Client: Here is the target, a BLUF domain-containing protein from Stenotrophomonas: MPLCAIAYRSDAADGISVDRLNALVRDASHHNRLAGVTGVLLFDGSRFLQYIEGPEDGIDFVYARLLNATSHLNVAELARGHGGIRRFPYWSMHWIPVEQHKLHAVAVADWTLMEKHRSEAAVVVPAVAQLCELVQPHVQALTGGP

And the starting design, a 78-residue minibinder: SYLDRVFRELARILERSPSPKAQEFYKLVKIFIRNTDYFKEEGYSEEEIRALKIEALRDLYPQLGGQPEVRRLLEEVL

Computed backbone of the complex, before any changes:
């Protein structure tokens, strides 16, 4: 089965604390691991942007959970696609603090190639590349590099 | 395989549990079982797939180990 990938934007529930956010991500990680789903959650203090990858039935399970969660309001799908390679195998779920303008820039970036045929390994989705740039320092921090 | 039998037995236990949490993890365990071939298609080795199965069971223990049948099953494996 081909890899499914989905990106979402949403509003965070008012007054969400770091402790609540950590608990939500820990809970999501337990579900995502069994679903075969990996991904990342950007948080700018008021909004979320989430990118997840996995088998289609696992993605469907995780997305249904998100739609029923009280932590996410006004959920809007940015893009959905099939094929390609797993971009964020590092985490079942991990959240990253970002500045508002950087989250916005990724949200309005070009996601259109994600919906097209991605049979070729070299296909670049500009929005995903921009997301990867934001995430990359946090991957290096996990490895404990210089 | 032995771990596949463990996951199937876990699914049997969870299916009968009245807990909403157990029913949610029942669905997830079924998704995990169904997608064993997907890991091979992504290029995971047999050793890597075995490690994913063990990691998944370890992750489930703090979530579901309050149920005696689940605790006994997972403690035998882990």
């Amino acid at each position: 089965m081909p890899l499914c990938a989905i990106a979402y934007r949403s509003d965070a529930a008012d007054g969400i604390s770091v402790d609540r956010l950590n608990a939500l991500v820990r809970d999501a990680s337990h579900h995502n691991r069994l679903a075969g789903v990996t991904g990342v959650l950007l948080f700018d203090g008021s909004r979320f942007l989430q990118y997840i990858e996995g088998p289609e039935d696992g993605i469907d399970f995780v997305y249904a959970r998100l739609l029923n969660a009280t932590s996410h309001l006004n959920v809007a799908e940015l893009a959905r696609g099939h094929g390609g390679i797993r971009r964020f195998p590092y985490w079942s779920m991990h959240w990253i603090p970002v500045e508002q303008h950087k989250l916005h820039a990724v949200a309005v970036a070009d996601w259109t190639l994600m919906e097209k045929h991605r049979s070729e390994a070299a296909v670049v989705v500009p929005a995903v590349a921009q997301l990867c740039e934001l995430v990359q320092p946090h991957v290096q921090a996990l490895t404990g590099g210089p | 395989s032995y771990l596949d039998r463990v996951f199937r037995e876990l699914a049997r236990i969870l299916e009968r549990s009245p807990s909403p949490k157990a029913q949610e993890f029942y669905k997830l365990v079924k998704i995990f079982i169904r997608n064993t071939d997907y890991f091979k298609e992504e290029g995971y080795s047999e050793e890597e797939i075995r490690a994913l199965k063990i990691e998944a069971l370890r992750d489930l223990y703090p979530q579901l180990g309050g149920q005696p049948e689940v605790r006994r099953l997972l403690e035998e494996v882990l």

Where do they meet?

Consultant: Binder helix 2 lays Phe25, Leu28, Ile31 and Phe32 across a patch formed by target His31, Leu34, Ala35 and Phe61. Its Glu24, Arg34 and Glu42 form salt bridges with target Arg65, Asp57 and Arg86, respectively. Binder helix 3 meets target His30, Arg33 and Leu34. All structures and binding effects here are computed, not measured.

Client: Would you keep a variant with lysine 27 to tyrosine, aspartate 59 to glutamate and leucine 60 to glutamine?

Consultant: Drop it; predicted binding suffers. Binder Glu59 still touches target His30, but loses aspartate's hydrogen bond to it and the salt bridge with target Arg33. Polar Gln60 gives up target Leu34, while Tyr27 stays against target Phe61. Either the 59 or 60 edit could explain the decline.

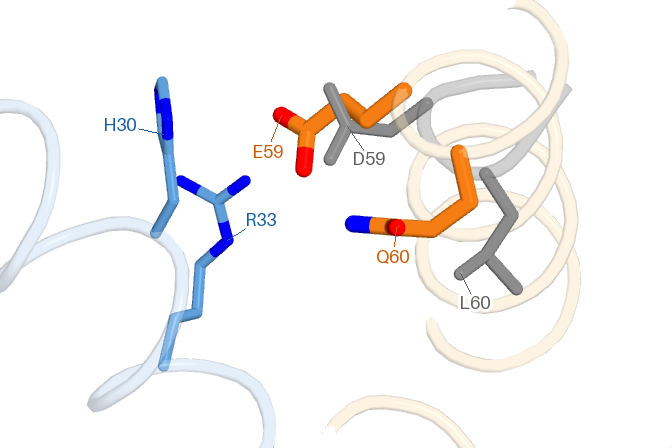
Aspartate 59 to glutamate and leucine 60 to glutamine, with old side chains gray, new ones orange, and target His30 and Arg33 blue. Dashes in these pictures mark polar contacts in a single prediction; the description keeps to bonds found in a majority of the models.

Client: Will glutamate 24 to serine, lysine 27 to histidine and asparagine 35 to methionine make binding worse?

Consultant: Yes, far worse, as modelled. Short, neutral Ser24 loses the bonds to target His31 and Arg65, and His27 leaves target Phe61. Met35 packs against target Met1, Gly36 and Pro55 but lacks asparagine's hydrogen bond to target Asp57.

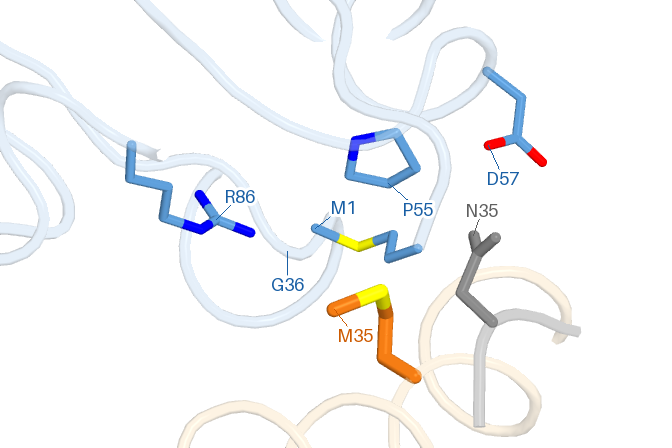
Asparagine 35 to methionine, near target Met1, Gly36, Pro55 and Asp57.

Client: Tell me what glutamate 24 to isoleucine, asparagine 35 to serine and leucine 60 to aspartate do to affinity.

Consultant: They lower predicted affinity, and the binder shifts. Ile24 rests against target Phe61, Ala64, Arg65 and Asn68 but cannot form a salt bridge. Ser35 loses contact, and Asp60 trades target Leu34 for a hydrogen bond to target His31.

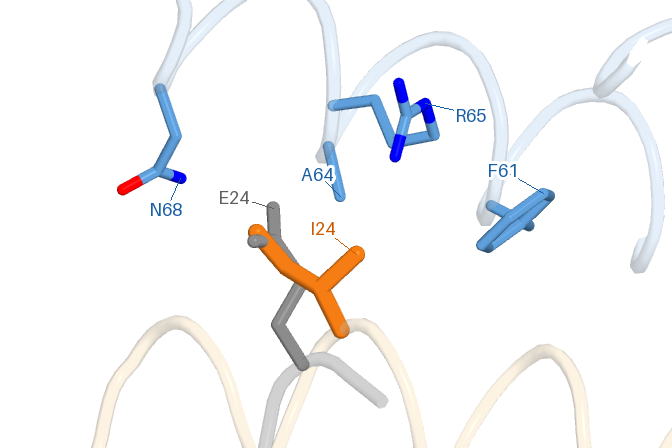
Glutamate 24 to isoleucine, near target Phe61, Ala64, Arg65 and Asn68.

Client: Keep or drop phenylalanine 25 to methionine, lysine 27 to arginine and alanine 56 to serine?

Consultant: Either way; predicted binding hardly shifts. Met25 holds target His31 but releases target Leu34, which Ser56 now touches, perhaps compensating. Arg27 only grazes target Phe61. The starting design remains the best design so far.

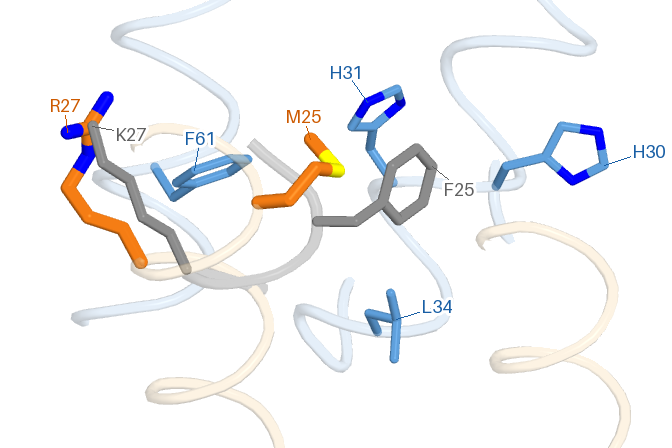
Phenylalanine 25 to methionine and lysine 27 to arginine, near target His31, Leu34 and Phe61.

Client: Is the variant with leucine 28 to phenylalanine and asparagine 35 to methionine going to bind worse?

Consultant: Yes, far worse, by prediction. No reliable bound arrangement emerges, so contacts cannot explain it. A ring may crowd binder Leu28's site, and methionine cannot donate the hydrogen bond to target Asp57.

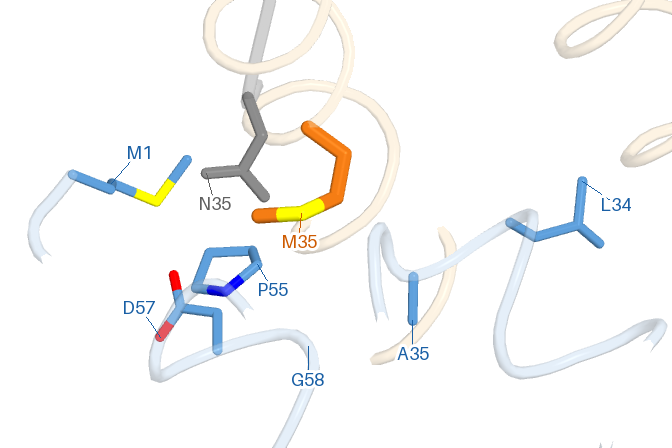
Asparagine 35 to methionine, with target Met1, Pro55 and Asp57.

Client: What do leucine 28 to isoleucine and isoleucine 31 to leucine do to affinity?

Consultant: They lower it sharply in the model. Each edit only moves a branch, yet both side chains lose target Ala35. The hydrogen bonds from binder Glu24 and Asn35 also disappear, suggesting that shape here helps position the whole helix.

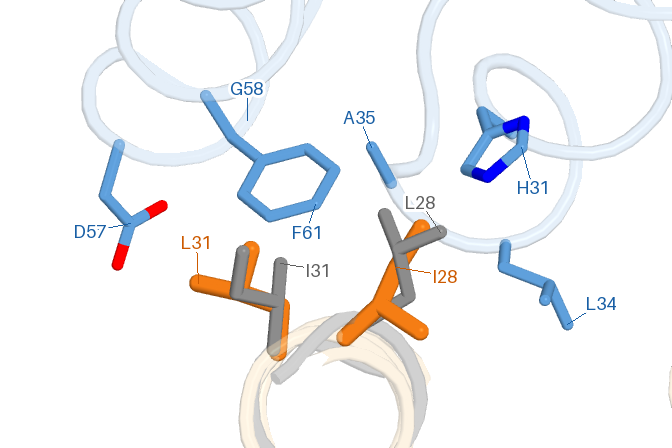
Leucine 28 to isoleucine and isoleucine 31 to leucine, near target Leu34, Ala35, Asp57 and Phe61.

Client: Would you keep glutamate 24 to tryptophan?

Consultant: Drop it; computed binding suffers. The ring lies against target Phe61 and Arg65, but the salt bridge and the hydrogen bond to target His31 are gone. Bulk seems a poor substitute for negative charge beside an arginine.

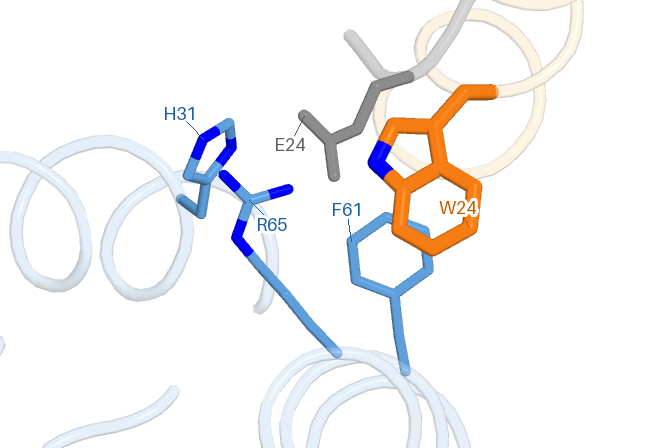
Glutamate 24 to tryptophan, near target His31, Phe61 and Arg65.

Client: Will tyrosine 2 to arginine, phenylalanine 25 to tryptophan and aspartate 59 to serine make binding worse?

Consultant: No, it is predicted to be better, making this the best design so far. The larger Trp25 reaches target His30 as well as His31 and Leu34. Ser59 meets target Arg33 through a hydrogen bond instead of a salt bridge, and binder Ala56 gains target Leu34. Arg2 makes no lasting contact. No single edit can take the credit.

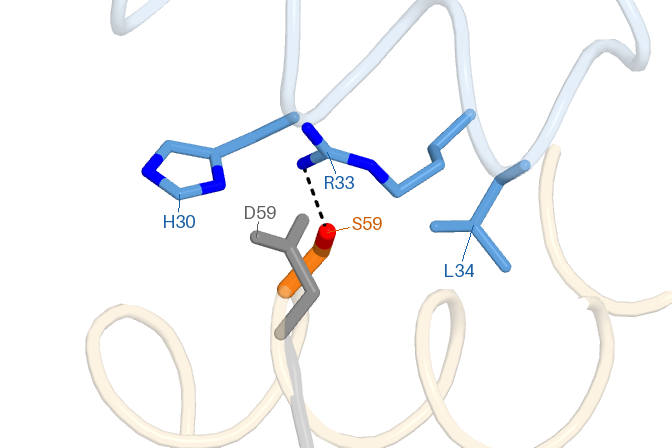
Aspartate 59 to serine, near target His30, Arg33 and Leu34.

Client: With those carried forward, tell me what glutamate 41 to aspartate and glutamate 42 to phenylalanine do.

Consultant: They greatly lower expected affinity. Asp41, one carbon shorter, loses the hydrogen bond to target Met1's backbone. Phe42 touches target Arg86 but cannot pair with its charge. Together, those polar links probably secure this end of helix 2.

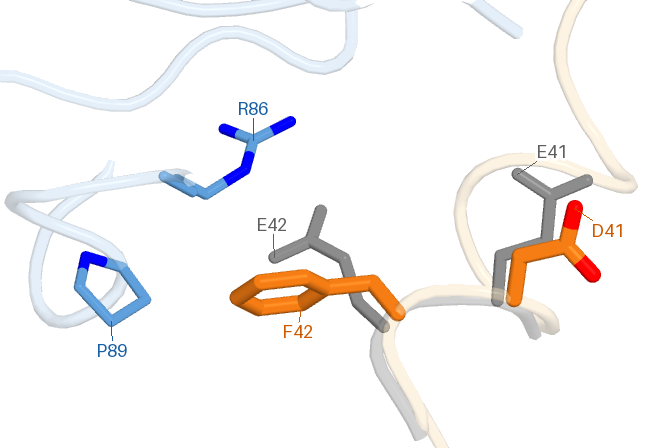
Glutamate 41 to aspartate and glutamate 42 to phenylalanine, near target Arg86 and Pro89.

Client: Keep or drop arginine 8 to alanine with leucine 52 to isoleucine?

Consultant: Either way; modelled binding stays about level. Neither position steadily touches the target, before or after, and neither edit is carried forward.

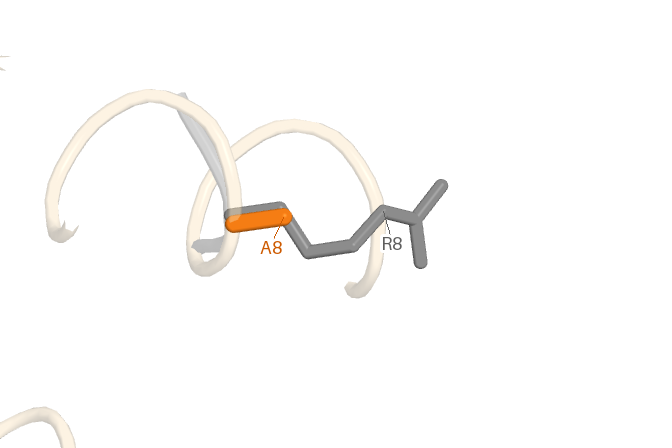
Arginine 8 to alanine, with no target residue close enough to draw.

Client: Is leucine 28 to isoleucine alone going to bind worse?

Consultant: Yes, the prediction is far worse. Ile28 retains target His31, Leu34 and Phe61 but misses Ala35, and binder Trp25 loses both target histidines. Isoleucine branches closer to the backbone, which likely spoils the fit despite its equal size.

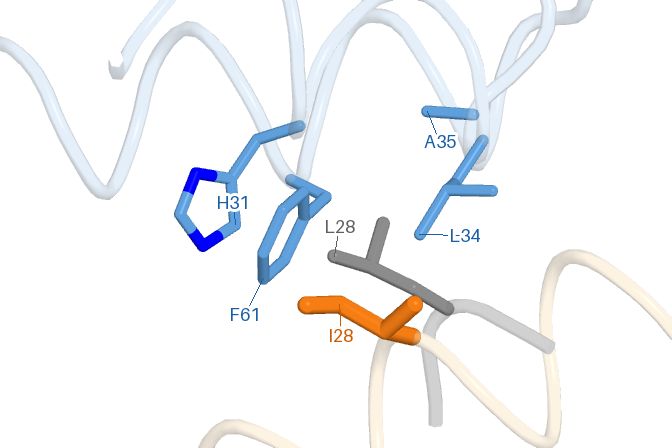
Leucine 28 to isoleucine, near target His31, Leu34, Ala35 and Phe61.

Client: What happens to affinity with glutamate 24 to aspartate, leucine 28 to isoleucine and glutamate 42 to aspartate?

Consultant: It is predicted to fall steeply. Asp24 keeps the bridge to target Arg65 but loses target Phe61, and Asp42 scarcely reaches target Arg86. Ile28 again misses target Ala35 and could explain the fall by itself, so the aspartates' cost is unclear.

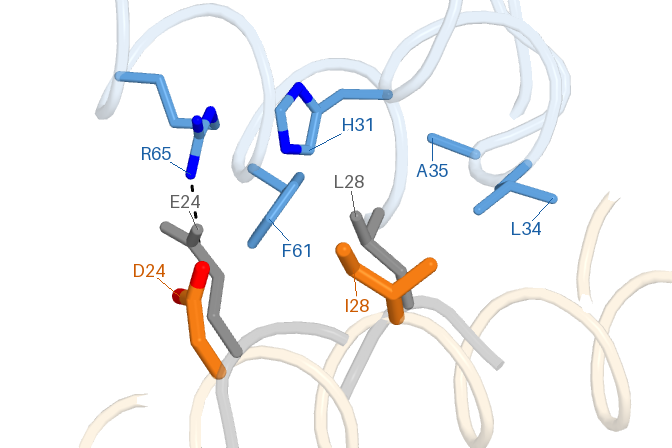
Leucine 28 to isoleucine and glutamate 24 to aspartate, near target Ala35, Phe61 and Arg65.

Client: Would you keep valine 6 to alanine with tryptophan 25 to phenylalanine?

Consultant: Either way; computed binding is about equal, so Val6 and Trp25 stay. Position 6 is off the interface, and Phe25 loses target His30 while holding His31 and Leu34. Tryptophan's extra reach therefore seems dispensable.

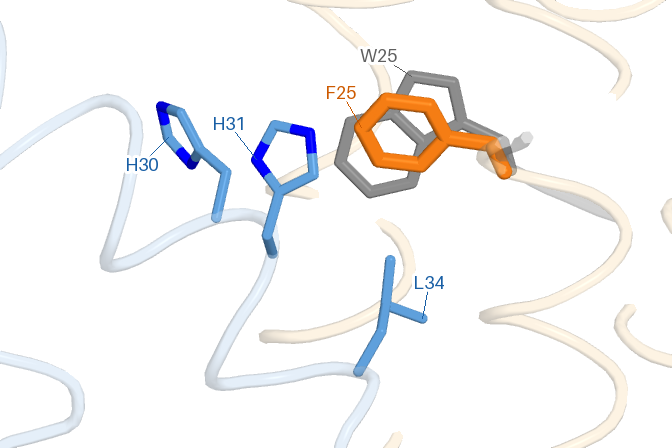
Tryptophan 25 to phenylalanine, near target His30, His31 and Leu34.

Client: Will the tyrosine 38 to phenylalanine variant bind worse?

Consultant: No, better, as predicted, and it becomes the best design so far. The ring keeps target Met1, Leu3 and Pro55 and adds Gly54. Removing the hydroxyl probably lets it settle against this mostly nonpolar surface.

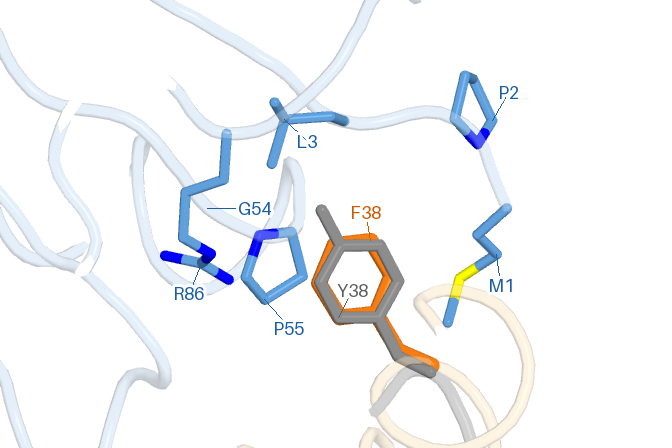
Tyrosine 38 to phenylalanine, near target Met1, Leu3, Gly54 and Pro55.

Client: Tell me what arginine 34 to isoleucine and serine 59 to leucine do.

Consultant: They lower predicted affinity a great deal. Ile34 forfeits the salt bridge with target Asp57. Leu59 leaves target His30 and Arg33 for His31 and Leu34, apparently displacing binder Trp25, which moves to target Phe61.

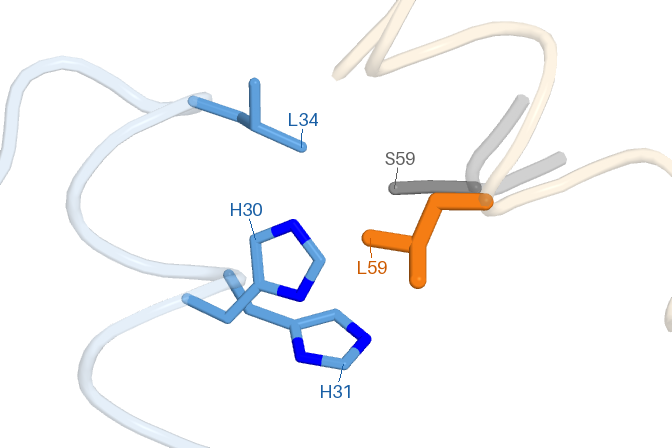
Serine 59 to leucine, near target His30, His31 and Leu34.

Client: Keep or drop phenylalanine 38 to histidine with proline 62 to glutamate?

Consultant: Keep it; predicted binding improves. Where proline had no stable contact, Glu62 hydrogen-bonds to target His30, which binder Gln63 now touches too. His38 retains only target Met1. The gain plausibly comes from Glu62, but no variant separates the edits.

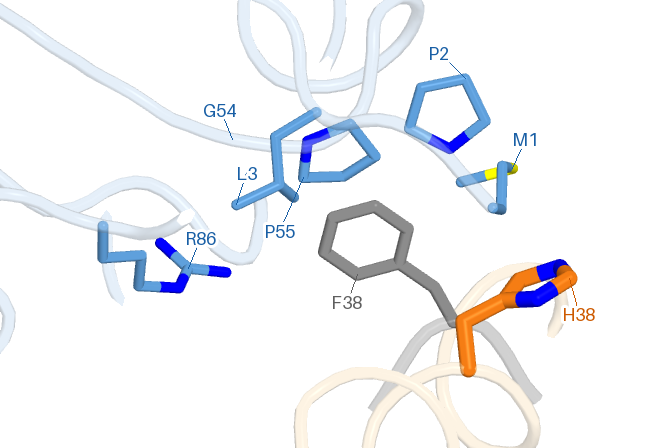
Phenylalanine 38 to histidine, near target Met1, Leu3, Gly54 and Pro55.

Client: Which design is best overall?

Consultant: That one, carrying Arg2, Trp25, His38, Ser59 and Glu62. It is predicted to bind far better than the start, with a confidently modelled interface: SRLDRVFRELARILERSPSPKAQEWYKLVKIFIRNTDHFKEEGYSEEEIRALKIEALRSLYEQLGGQPEVRRLLEEVL

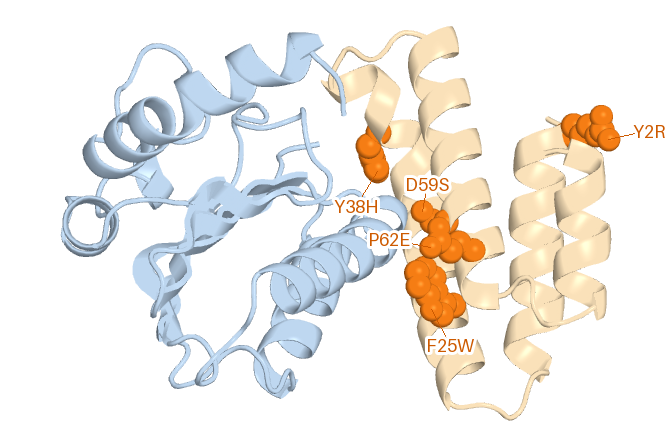
The final complex, target pale blue and binder pale orange, with side chains that differ from the start as orange spheres.

Client: So what does this target want from a binder?

Consultant: The predictions favor a closely fitted hydrophobic center: binder Leu28 above all, with Ile31, against target Ala35 and Phe61, and Phe32 and Leu60 on target Leu34. Position 25 accepts tryptophan or phenylalanine.

Around it, they favor binder Glu24, Arg34 and Glu42 opposite target Arg65, Asp57 and Arg86, plus hydrogen bonds from binder Asn35 and Glu41, though only Glu24 is edited alone. Near target His30 and Arg33, they favor designs with small, polar Ser59 and hydrogen-bonding Glu62. At binder position 38, phenylalanine beats tyrosine, while histidine is supported only alongside Glu62.

They argue against isoleucine at 28, and against trading those polar partnerships for hydrophobic bulk.